# A minibinder against the Bacillota mutator protein

The target was the mutator protein from Bacillota, or possibly one domain of it.

Target sequence: MKLKQAYTVIYIKDKTTNKFLFLYRNKKKNDINHGKYIGIGGKIEPGESKDECIMREVYEETNLTLNTFYYMGEVRYIDIGSSTYEKMYVYYSDDYTGEIKECSEGTLKFMSEKEFYASPHWAEDKIFLDYALKNIPFKSVDYYYLNGFNFKTILLNR

Starting binder: SAVEEFESLIAELNSLIDLIGDAEGDEELRAYYKSERRKVMRKIKAHVVANDAALRAAGYIVEANINDDGDGDEPAR

Co-folded model of the target and the binder:
């Protein structure tokens, strides 16, 4: 299978409110994420490590600087029909400095877990979010997609 | 064990996905591998139904929707 693209995503918790920072994608209509709340992150650039990517994306999208962050696990989105996949490295943080600023890609919002799950989001992400939002690492999540056959697996760190 | 058999079935699925991708331009070979892939997908469904408790005990959570033998392509997320 061919890797099409690697991404990072982070779920950033405000310790005082226990709310997480999400990005509502509402600026571009041709965006696959348009009209959904997602975590902070983006594409890994050539020559960039996954850790470098998440620090850059957080600063660019939110104006925050991460002090510490924790790797949660990897997610693969496998398109069986094309024999291709995309990969996402998932992170958690509750330790940052700075104040959020307006994002060109959408609207930033701190949300409780209840608010987030009641809002537009990628429903399939729940399997890894149940662990990542609680700072519980997982080993891997694989999503397999083919017409008439869809399944997902999670392997926990056990 | 149930976990070892599951991991073997997933490895077989991944191998067939790779073989189909590598056989671009050879329709007869692709059709053969797609037939074998369907067999493996059915085995995975049956195995998960039969062994859910053992898989969960090993840290696997598996959700499967296997309805039809479609060869259609559906884009990833």
């Amino acid at each position: 299978m061919k890797l099409k693209q690697a991404y990072t995503v982070i779920y950033i918790k405000d310790k005082t409110t226990n709310k997480f920072l999400f990005l509502y994608r509402n600026k571009k209509k041709n965006d696959i994420n348009h009209g959904k709340y997602i975590g902070i992150g983006g594409k890994i650039e050539p020559g960039e490590s996954k850790d470098e990517c998440i620090m850059r994306e957080v600063y660019e999208e939110t104006n925050l600087t991460l002090n510490t962050f924790y790797y949660m696990g990897e997610v693969r989105y496998i398109d069986i029909g094309s024999s291709t996949y995309e990969k996402m490295y998932v992170y958690y943080s509750d330790d940052y400095t700075g104040e959020i600023k307006e994002c060109s890609e959408g609207t930033l919002k701190f949300m409780s877990e209840k608010e987030f799950y009641a809002s537009p989001h990628w429903a399939e992400d729940k399997i890894f979010l149940d662990y990542a939002l609680k700072n519980i690492p997982f080993k891997s999540v694989d999503y397999y997609y083919l017409n008439g056959f869809n399944f997902k697996t999670i392997l926990l760190n056990r | 064990s149930a976990v070892e058999e599951f991991e073997s079935l997933i490895a077989e699925l991944n191998s067939l996905i790779d073989l189909i991708g590598d056989a671009e331009g050879d329709e007869e070979l692709r059709a053969y591998y797609k037939s074998e892939r369907r067999k493996v997908m059915r085995k995975i469904k049956a195995h998960v139904v039969a062994n859910d408790a053992a898989l969960r005990a090993a840290g696997y959570i598996v959700e499967a929707n296997i309805n039809d033998d479609g060869d259609g392509d559906e884009p990833a997320r």

All structures and changes in binding described here were predicted by computation, not measured.

## The helices and the strand

Round 1 combined Val3→Ala + Ala64→Phe + Ala76→Ile, and in the model this binder appeared to outbind the starting design. Position 3, in the first helix, had no steady contact either way. On the strand, Ala64 had grazed the target's Asn150 and Phe151, and Phe64 grazed only Phe151. In the C-terminal loop, Ile76 lost the packing and backbone hydrogen bond that alanine had made with target Asp79. These contacts did not explain the gain, and no single mutation could be credited. All three were carried forward.

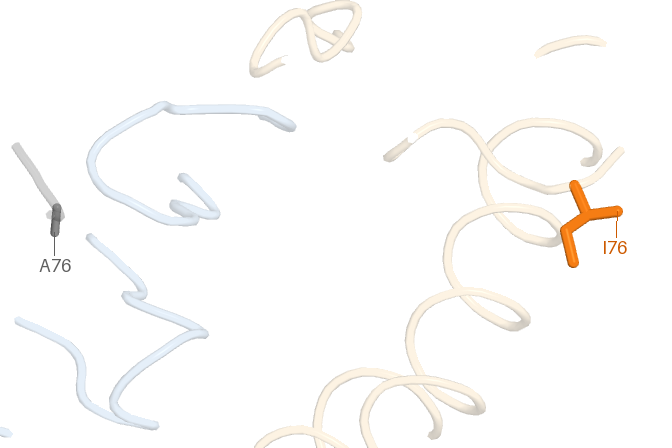
Ala76→Ile with the old binder laid onto the new pose, the old side chain gray and the new orange; target residues, blue in close-ups, are too distant to appear here. These views use one predicted model apiece and draw its polar contacts as dashes; the discussion ignores those that don't recur across predictions.

The Ile20→Val variant of round 2 was predicted to bind better, and it became the best design so far. Both side chains, in the first helix, only brushed target Ser83, so the contacts gave no clear reason why losing a methyl group helped.

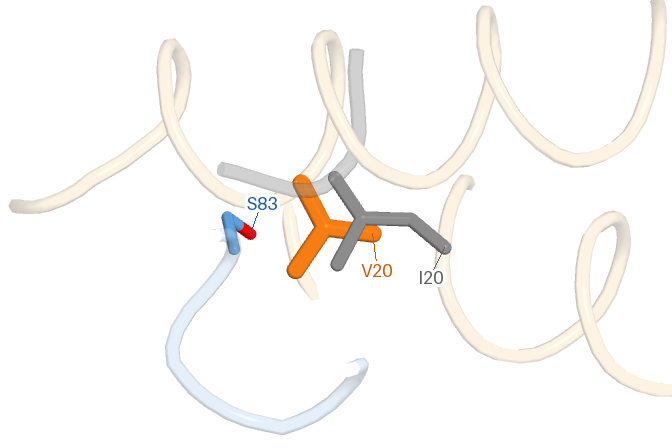
Ile20→Val beside target Ser83.

Predicted affinity after Phe64→Glu, in round 3, was reduced. By now the binder's Phe64 lay against target Phe149 and Phe151, whereas glutamate reached only Phe151. Binder Ile66 picked up Phe149, but Val62, Glu63 and Asn65 lost their packing on the target. A carboxylate probably suited this aromatic patch less well than a hydrophobic ring, and Phe64 stayed.

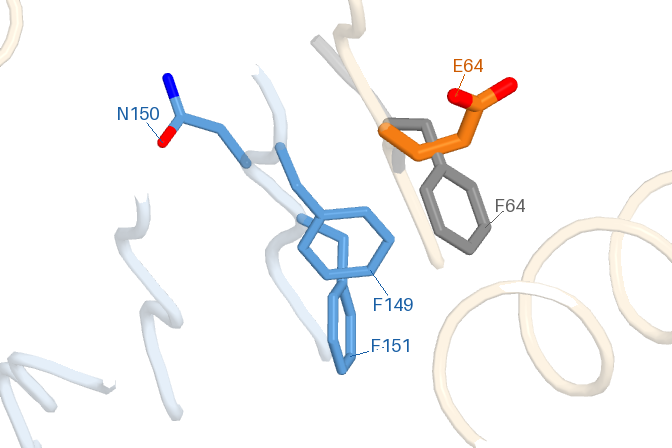
Phe64→Glu with target Phe149, Asn150 and Phe151.

If the binder carried Asn14→Phe, as in round 4, its affinity was expected to fall sharply. Asn14, in the first helix, rested against target Met1 and hydrogen-bonded to Tyr144. Phenylalanine touched both, and target Ile78 too, but could not make the bond. Binder Ile10 and Leu13 also came away from target Phe151, and binder Ile17 from Tyr144, suggesting that the bulky ring disturbed the seating of the helix. Asn14 was retained.

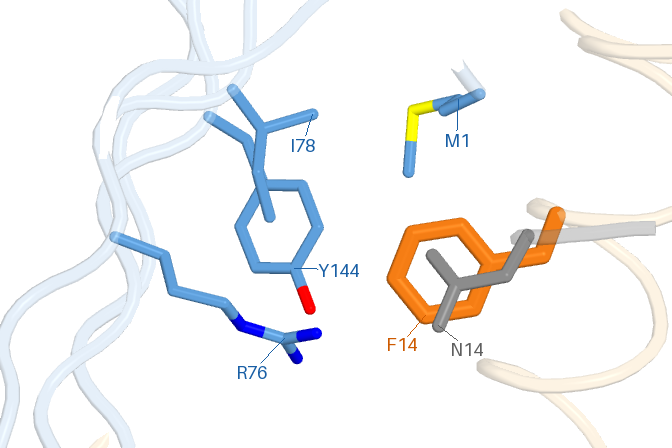
Asn14→Phe among target Met1, Arg76, Ile78 and Tyr144.

With Val62→Leu in place in round 5, the modelled binder engaged the target less well than the best design so far. Either residue sat against target Thr153, and binder Ile61 even gained contact with target Ile127. The loss may instead have reflected the preference of strands for β-branched residues such as valine, which was kept.

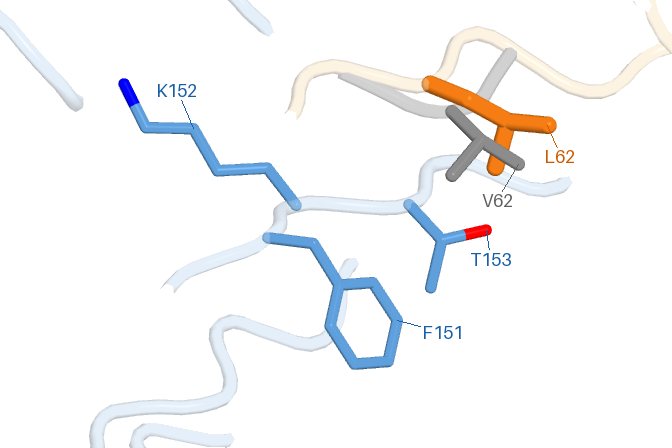
Val62→Leu alongside target Phe151, Lys152 and Thr153.

## The second helix and the C-terminal loop

The Arg37→Ala variant of round 6 was predicted to bind far more avidly than the best design so far. Arg37, in the second helix, had leaned on target Ile80 and hydrogen-bonded to its backbone, while alanine scarcely reached it. Elsewhere, however, binder Val20 settled against target Ser83, binder Arg30 bonded to the backbone of target Gly81, and binder Arg38 met target Leu146. Removing the long, charged side chain plausibly let the surrounding surfaces fit more closely. Ala37 was carried forward.

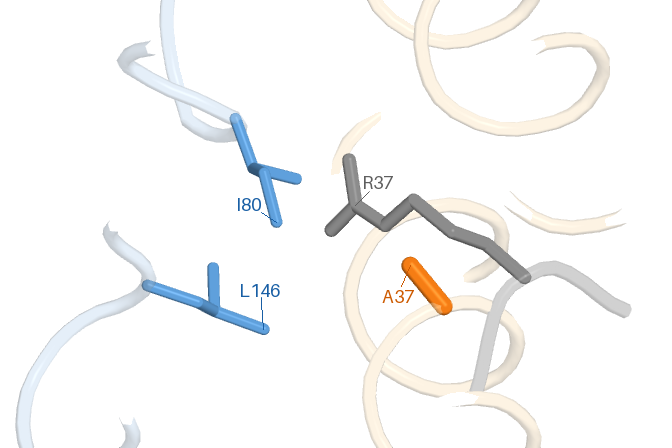
Arg37→Ala near target Ile80 and Leu146.

With Ile76→Leu, in round 7, the binder appeared in the model to match the best design so far. In that design, the loop's Ile76 had come to rest on target Asp79 and Tyr145. Leucine kept only Tyr145, which suggested that the Asp79 contact mattered little. Isoleucine remained.

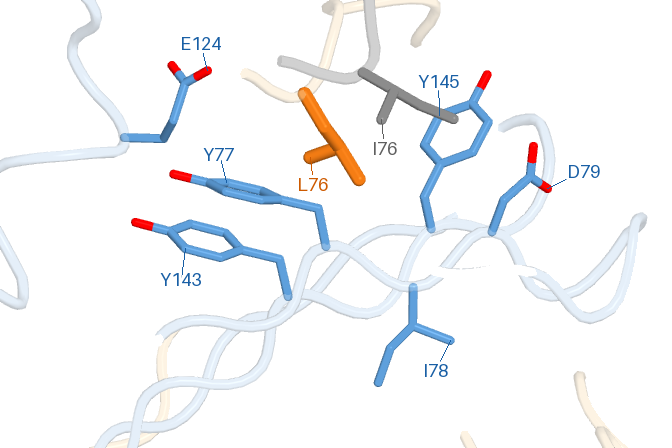
Ile76→Leu with nearby target residues, including Tyr77, Asp79 and Tyr145.

The Lys34→Val variant of round 8 was computed to bind about equally well. In the second helix, lysine had lain against target Gly81, and valine met target Leu146 instead. Binder Arg38 lost target Phe149, and binder Arg77 lost target Met88. The new hydrophobic contact may have offset these losses, or none of them counted for much. The mutation was not adopted.

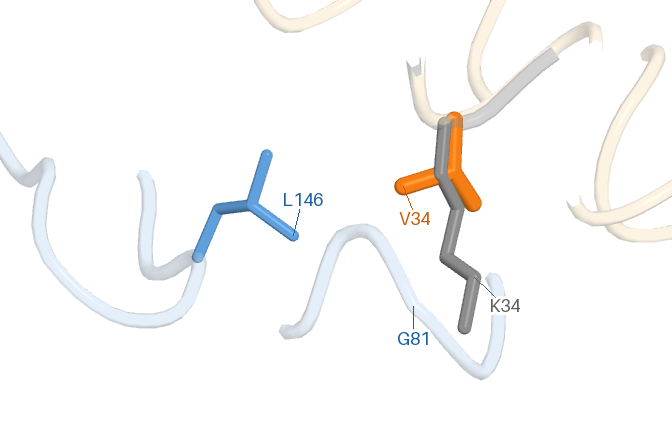
Lys34→Val with target Gly81 and Leu146.

Predicted affinity after Lys34→Ala, in round 9, was essentially unchanged. Alanine gave up target Gly81 and only skimmed Leu146, while binder Arg30 gained a hydrogen bond to the backbone of target Ser82. With lysine, valine and alanine performing alike, the position seemed to demand neither charge nor length. Lys34 stayed.

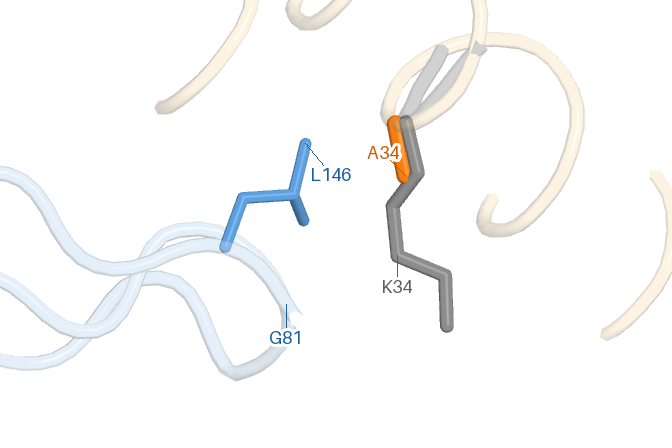
Lys34→Ala with target Gly81 and Leu146.

## The strand and its surroundings

If the binder carried Leu13→Pro + Tyr60→Leu + Phe64→Tyr, as in round 10, its affinity was expected to drop steeply. Leu13 had packed against target Tyr144 and Phe151, Tyr60 against target Leu155, and Phe64 against target Phe149 and Phe151. The variant could not be placed reliably on the target, so its contacts were unknown. Proline was a natural suspect, since it lacks the backbone NH that helical hydrogen bonding needs, but its effect could not be separated from the others. The set was discarded.

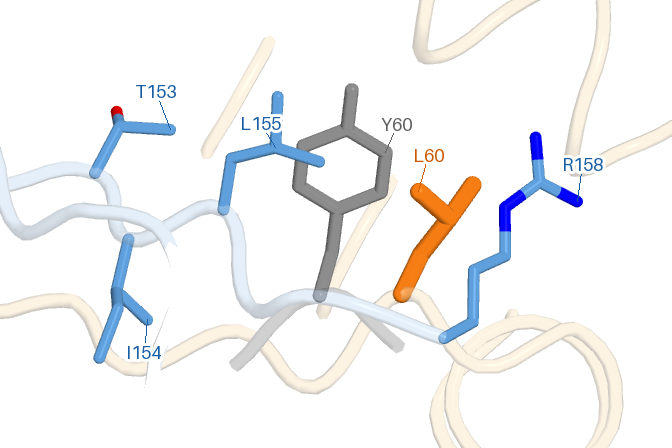
Tyr60→Leu with target Thr153, Ile154, Leu155 and Arg158.

With Tyr60→Asp + Phe64→His + Glu74→Leu in round 11, the target was predicted to be engaged far more weakly. Asp60 only grazed target Leu155 and Leu156, and His64 held no steady contact. In the loop, Glu74 had hardly reached target Asn150, whereas Leu74 lay against target Tyr77 and Tyr145. Binder Lys34 and Pro75 also gained packing, but Ile10 and Val20 lost theirs, and Ile61 lost its backbone hydrogen bond to target Thr153. The new contacts perhaps could not make up for the strand's lost aromatic packing, though no mutation was tested alone. None was kept.

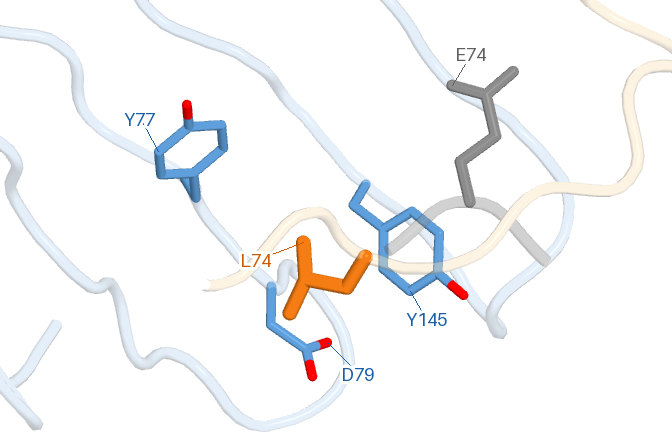
Glu74→Leu with target Tyr77, Asp79 and Tyr145, the old binder laid onto the new pose.

The Gly59→Thr variant of round 12 was likely, by the model, to bind far less avidly than the best design so far. In the loop leading into the strand, threonine preserved glycine's main-chain hydrogen bond with target Leu156 and added contact with Arg158. Binder Ile61, however, lost its backbone bond to target Thr153. That alone hardly explained so large a penalty. Glycine may have allowed a backbone conformation that β-branched threonine resisted, and it stayed.

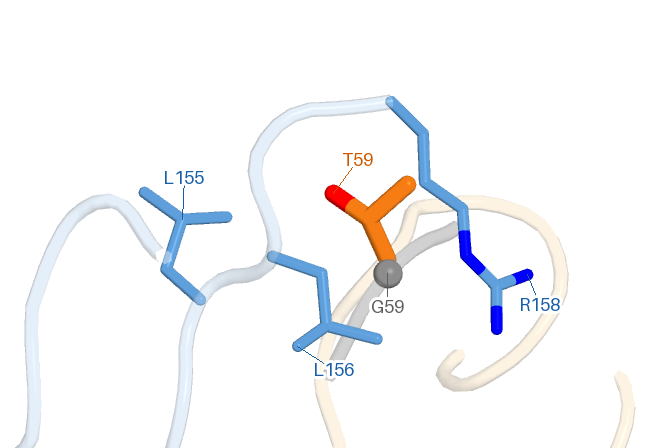
Gly59→Thr near target Leu155, Leu156 and Arg158.

With Glu74→Ala, in round 13, the modelled binder appeared to equal the best design so far. Glutamate's glancing contact with target Asn150 gave way to packing of both Ala74 and Pro75 on target Tyr145. Meanwhile binder Ile76 left target Asp79 and Tyr145, and binder Arg77 left target Met88. The loop seemed able to trade contacts without net benefit, and the mutation was not taken up.

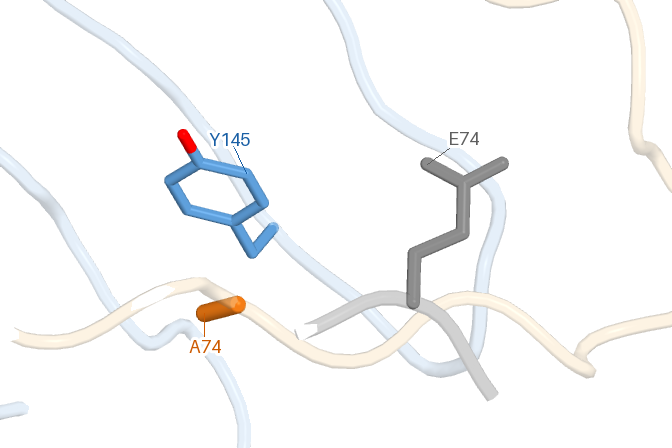
Glu74→Ala beside target Tyr145, the old binder laid onto the new pose.

The Phe6→Leu + Lys45→Arg + Glu63→Val variant of round 14 was predicted to bind worse. In the helices, Phe6 had rested on target Thr153 and Lys45 had brushed target Phe149, and neither replacement made steady contact. On the strand, Glu63 had packed against target Ile127 and Lys152, holding the lysine by both a salt bridge and a main-chain hydrogen bond. Valine made only faint contact there. Binder Ile10 and Val20 also lost packing, and Gly59 lost its bond to target Leu156. Losing the charge pair may have contributed, but the blame could not be apportioned, and all three were dropped.

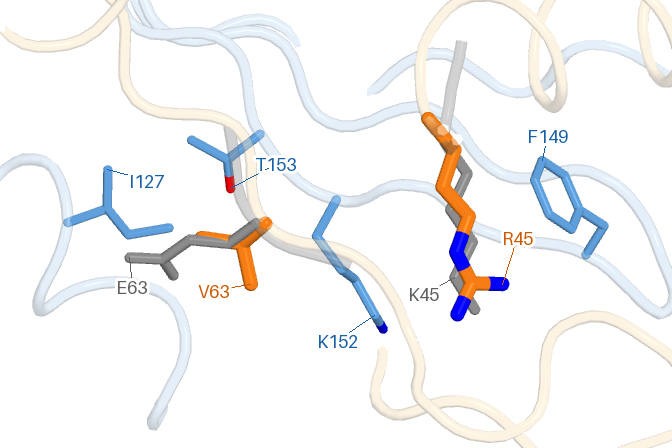
Glu63→Val and Lys45→Arg with target Ile127, Phe149, Lys152 and Thr153.

## The first helix at the target's N-terminus

Computed affinity after Asp18→Met, in round 15, was about the same. Aspartate had hydrogen-bonded to the backbone of target Met1, whereas methionine only skimmed Met1 and Ser83, and binder Asn14 lost its packing on Met1 as well. Those contacts with the chain end apparently contributed little. Asp18 remained.

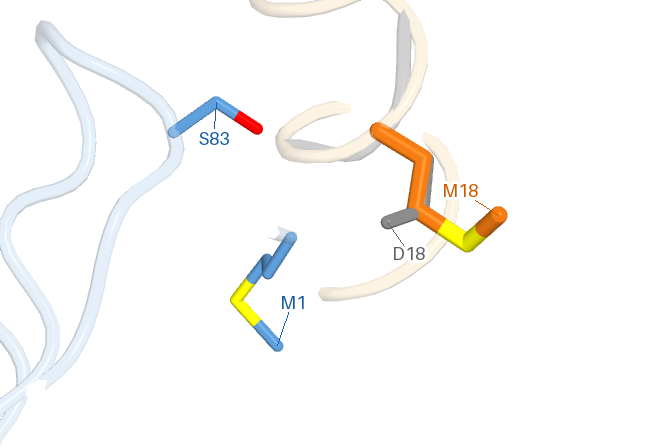
Asp18→Met near target Met1 and Ser83.

If the binder carried Asn14→Gln, as in round 16, its affinity was expected to hold steady. The longer amide kept the hydrogen bond to target Tyr144, although it left Met1 and binder Ile61 lost its backbone bond to target Thr153. Set beside the phenylalanine result, this suggested that a slim side chain able to bond to Tyr144 was what suited the site. Asparagine was kept.

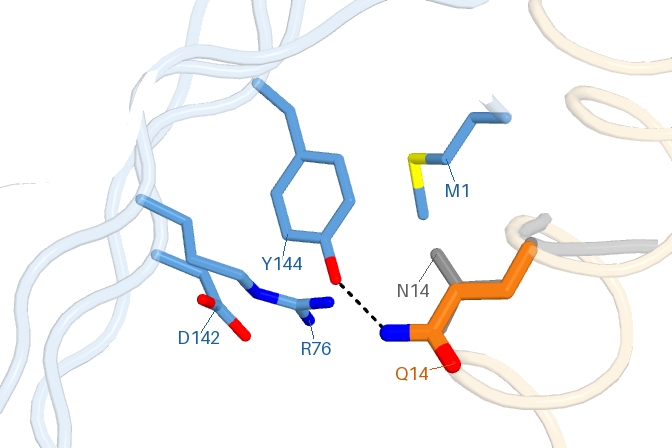
Asn14→Gln among target Met1, Arg76, Asp142 and Tyr144.

## The interface as a whole

The best design overall came from round 6. It carried Val3→Ala + Ile20→Val + Arg37→Ala + Ala64→Phe + Ala76→Ile, had a confidently modelled interface, and was predicted to bind far better than the starting binder.

Final binder: SAAEEFESLIAELNSLIDLVGDAEGDEELRAYYKSEARKVMRKIKAHVVANDAALRAAGYIVEFNINDDGDGDEPIR

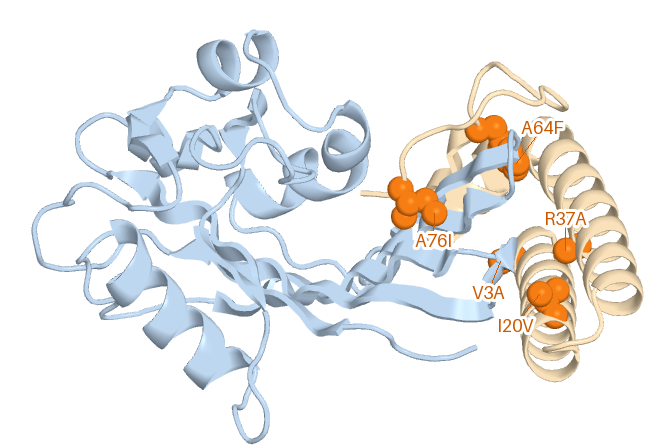
The whole final complex, with the target pale blue, the binder pale orange and the side chains that differ from the start as orange spheres.

The predictions favored a binder that paired its backbone, from residues 59 to 65, with the target's stretch from Asn150 to Leu156. That segment did best with glycine at 59, valine over leucine at 62, and phenylalanine at 64 against target Phe149 and Phe151. The case for binder Tyr60 on target Leu155, and for an acidic residue 63 opposite target Lys152, rested on combined mutations. From the helices, hydrophobic Ile10, Leu13, Met41 and Ile44 also gathered around target Phe151, though none was tested alone.

Elsewhere on the binder, the model preferred an amide at 14 to bond with target Tyr144, valine over isoleucine at 20, and especially alanine over arginine at 37. Positions 18, 34, 74 and 76 tolerated the single mutations tried. The predictions argued against a bulky ring at 14, threonine at 59, a negative charge at 64 and, less certainly, proline within the first helix.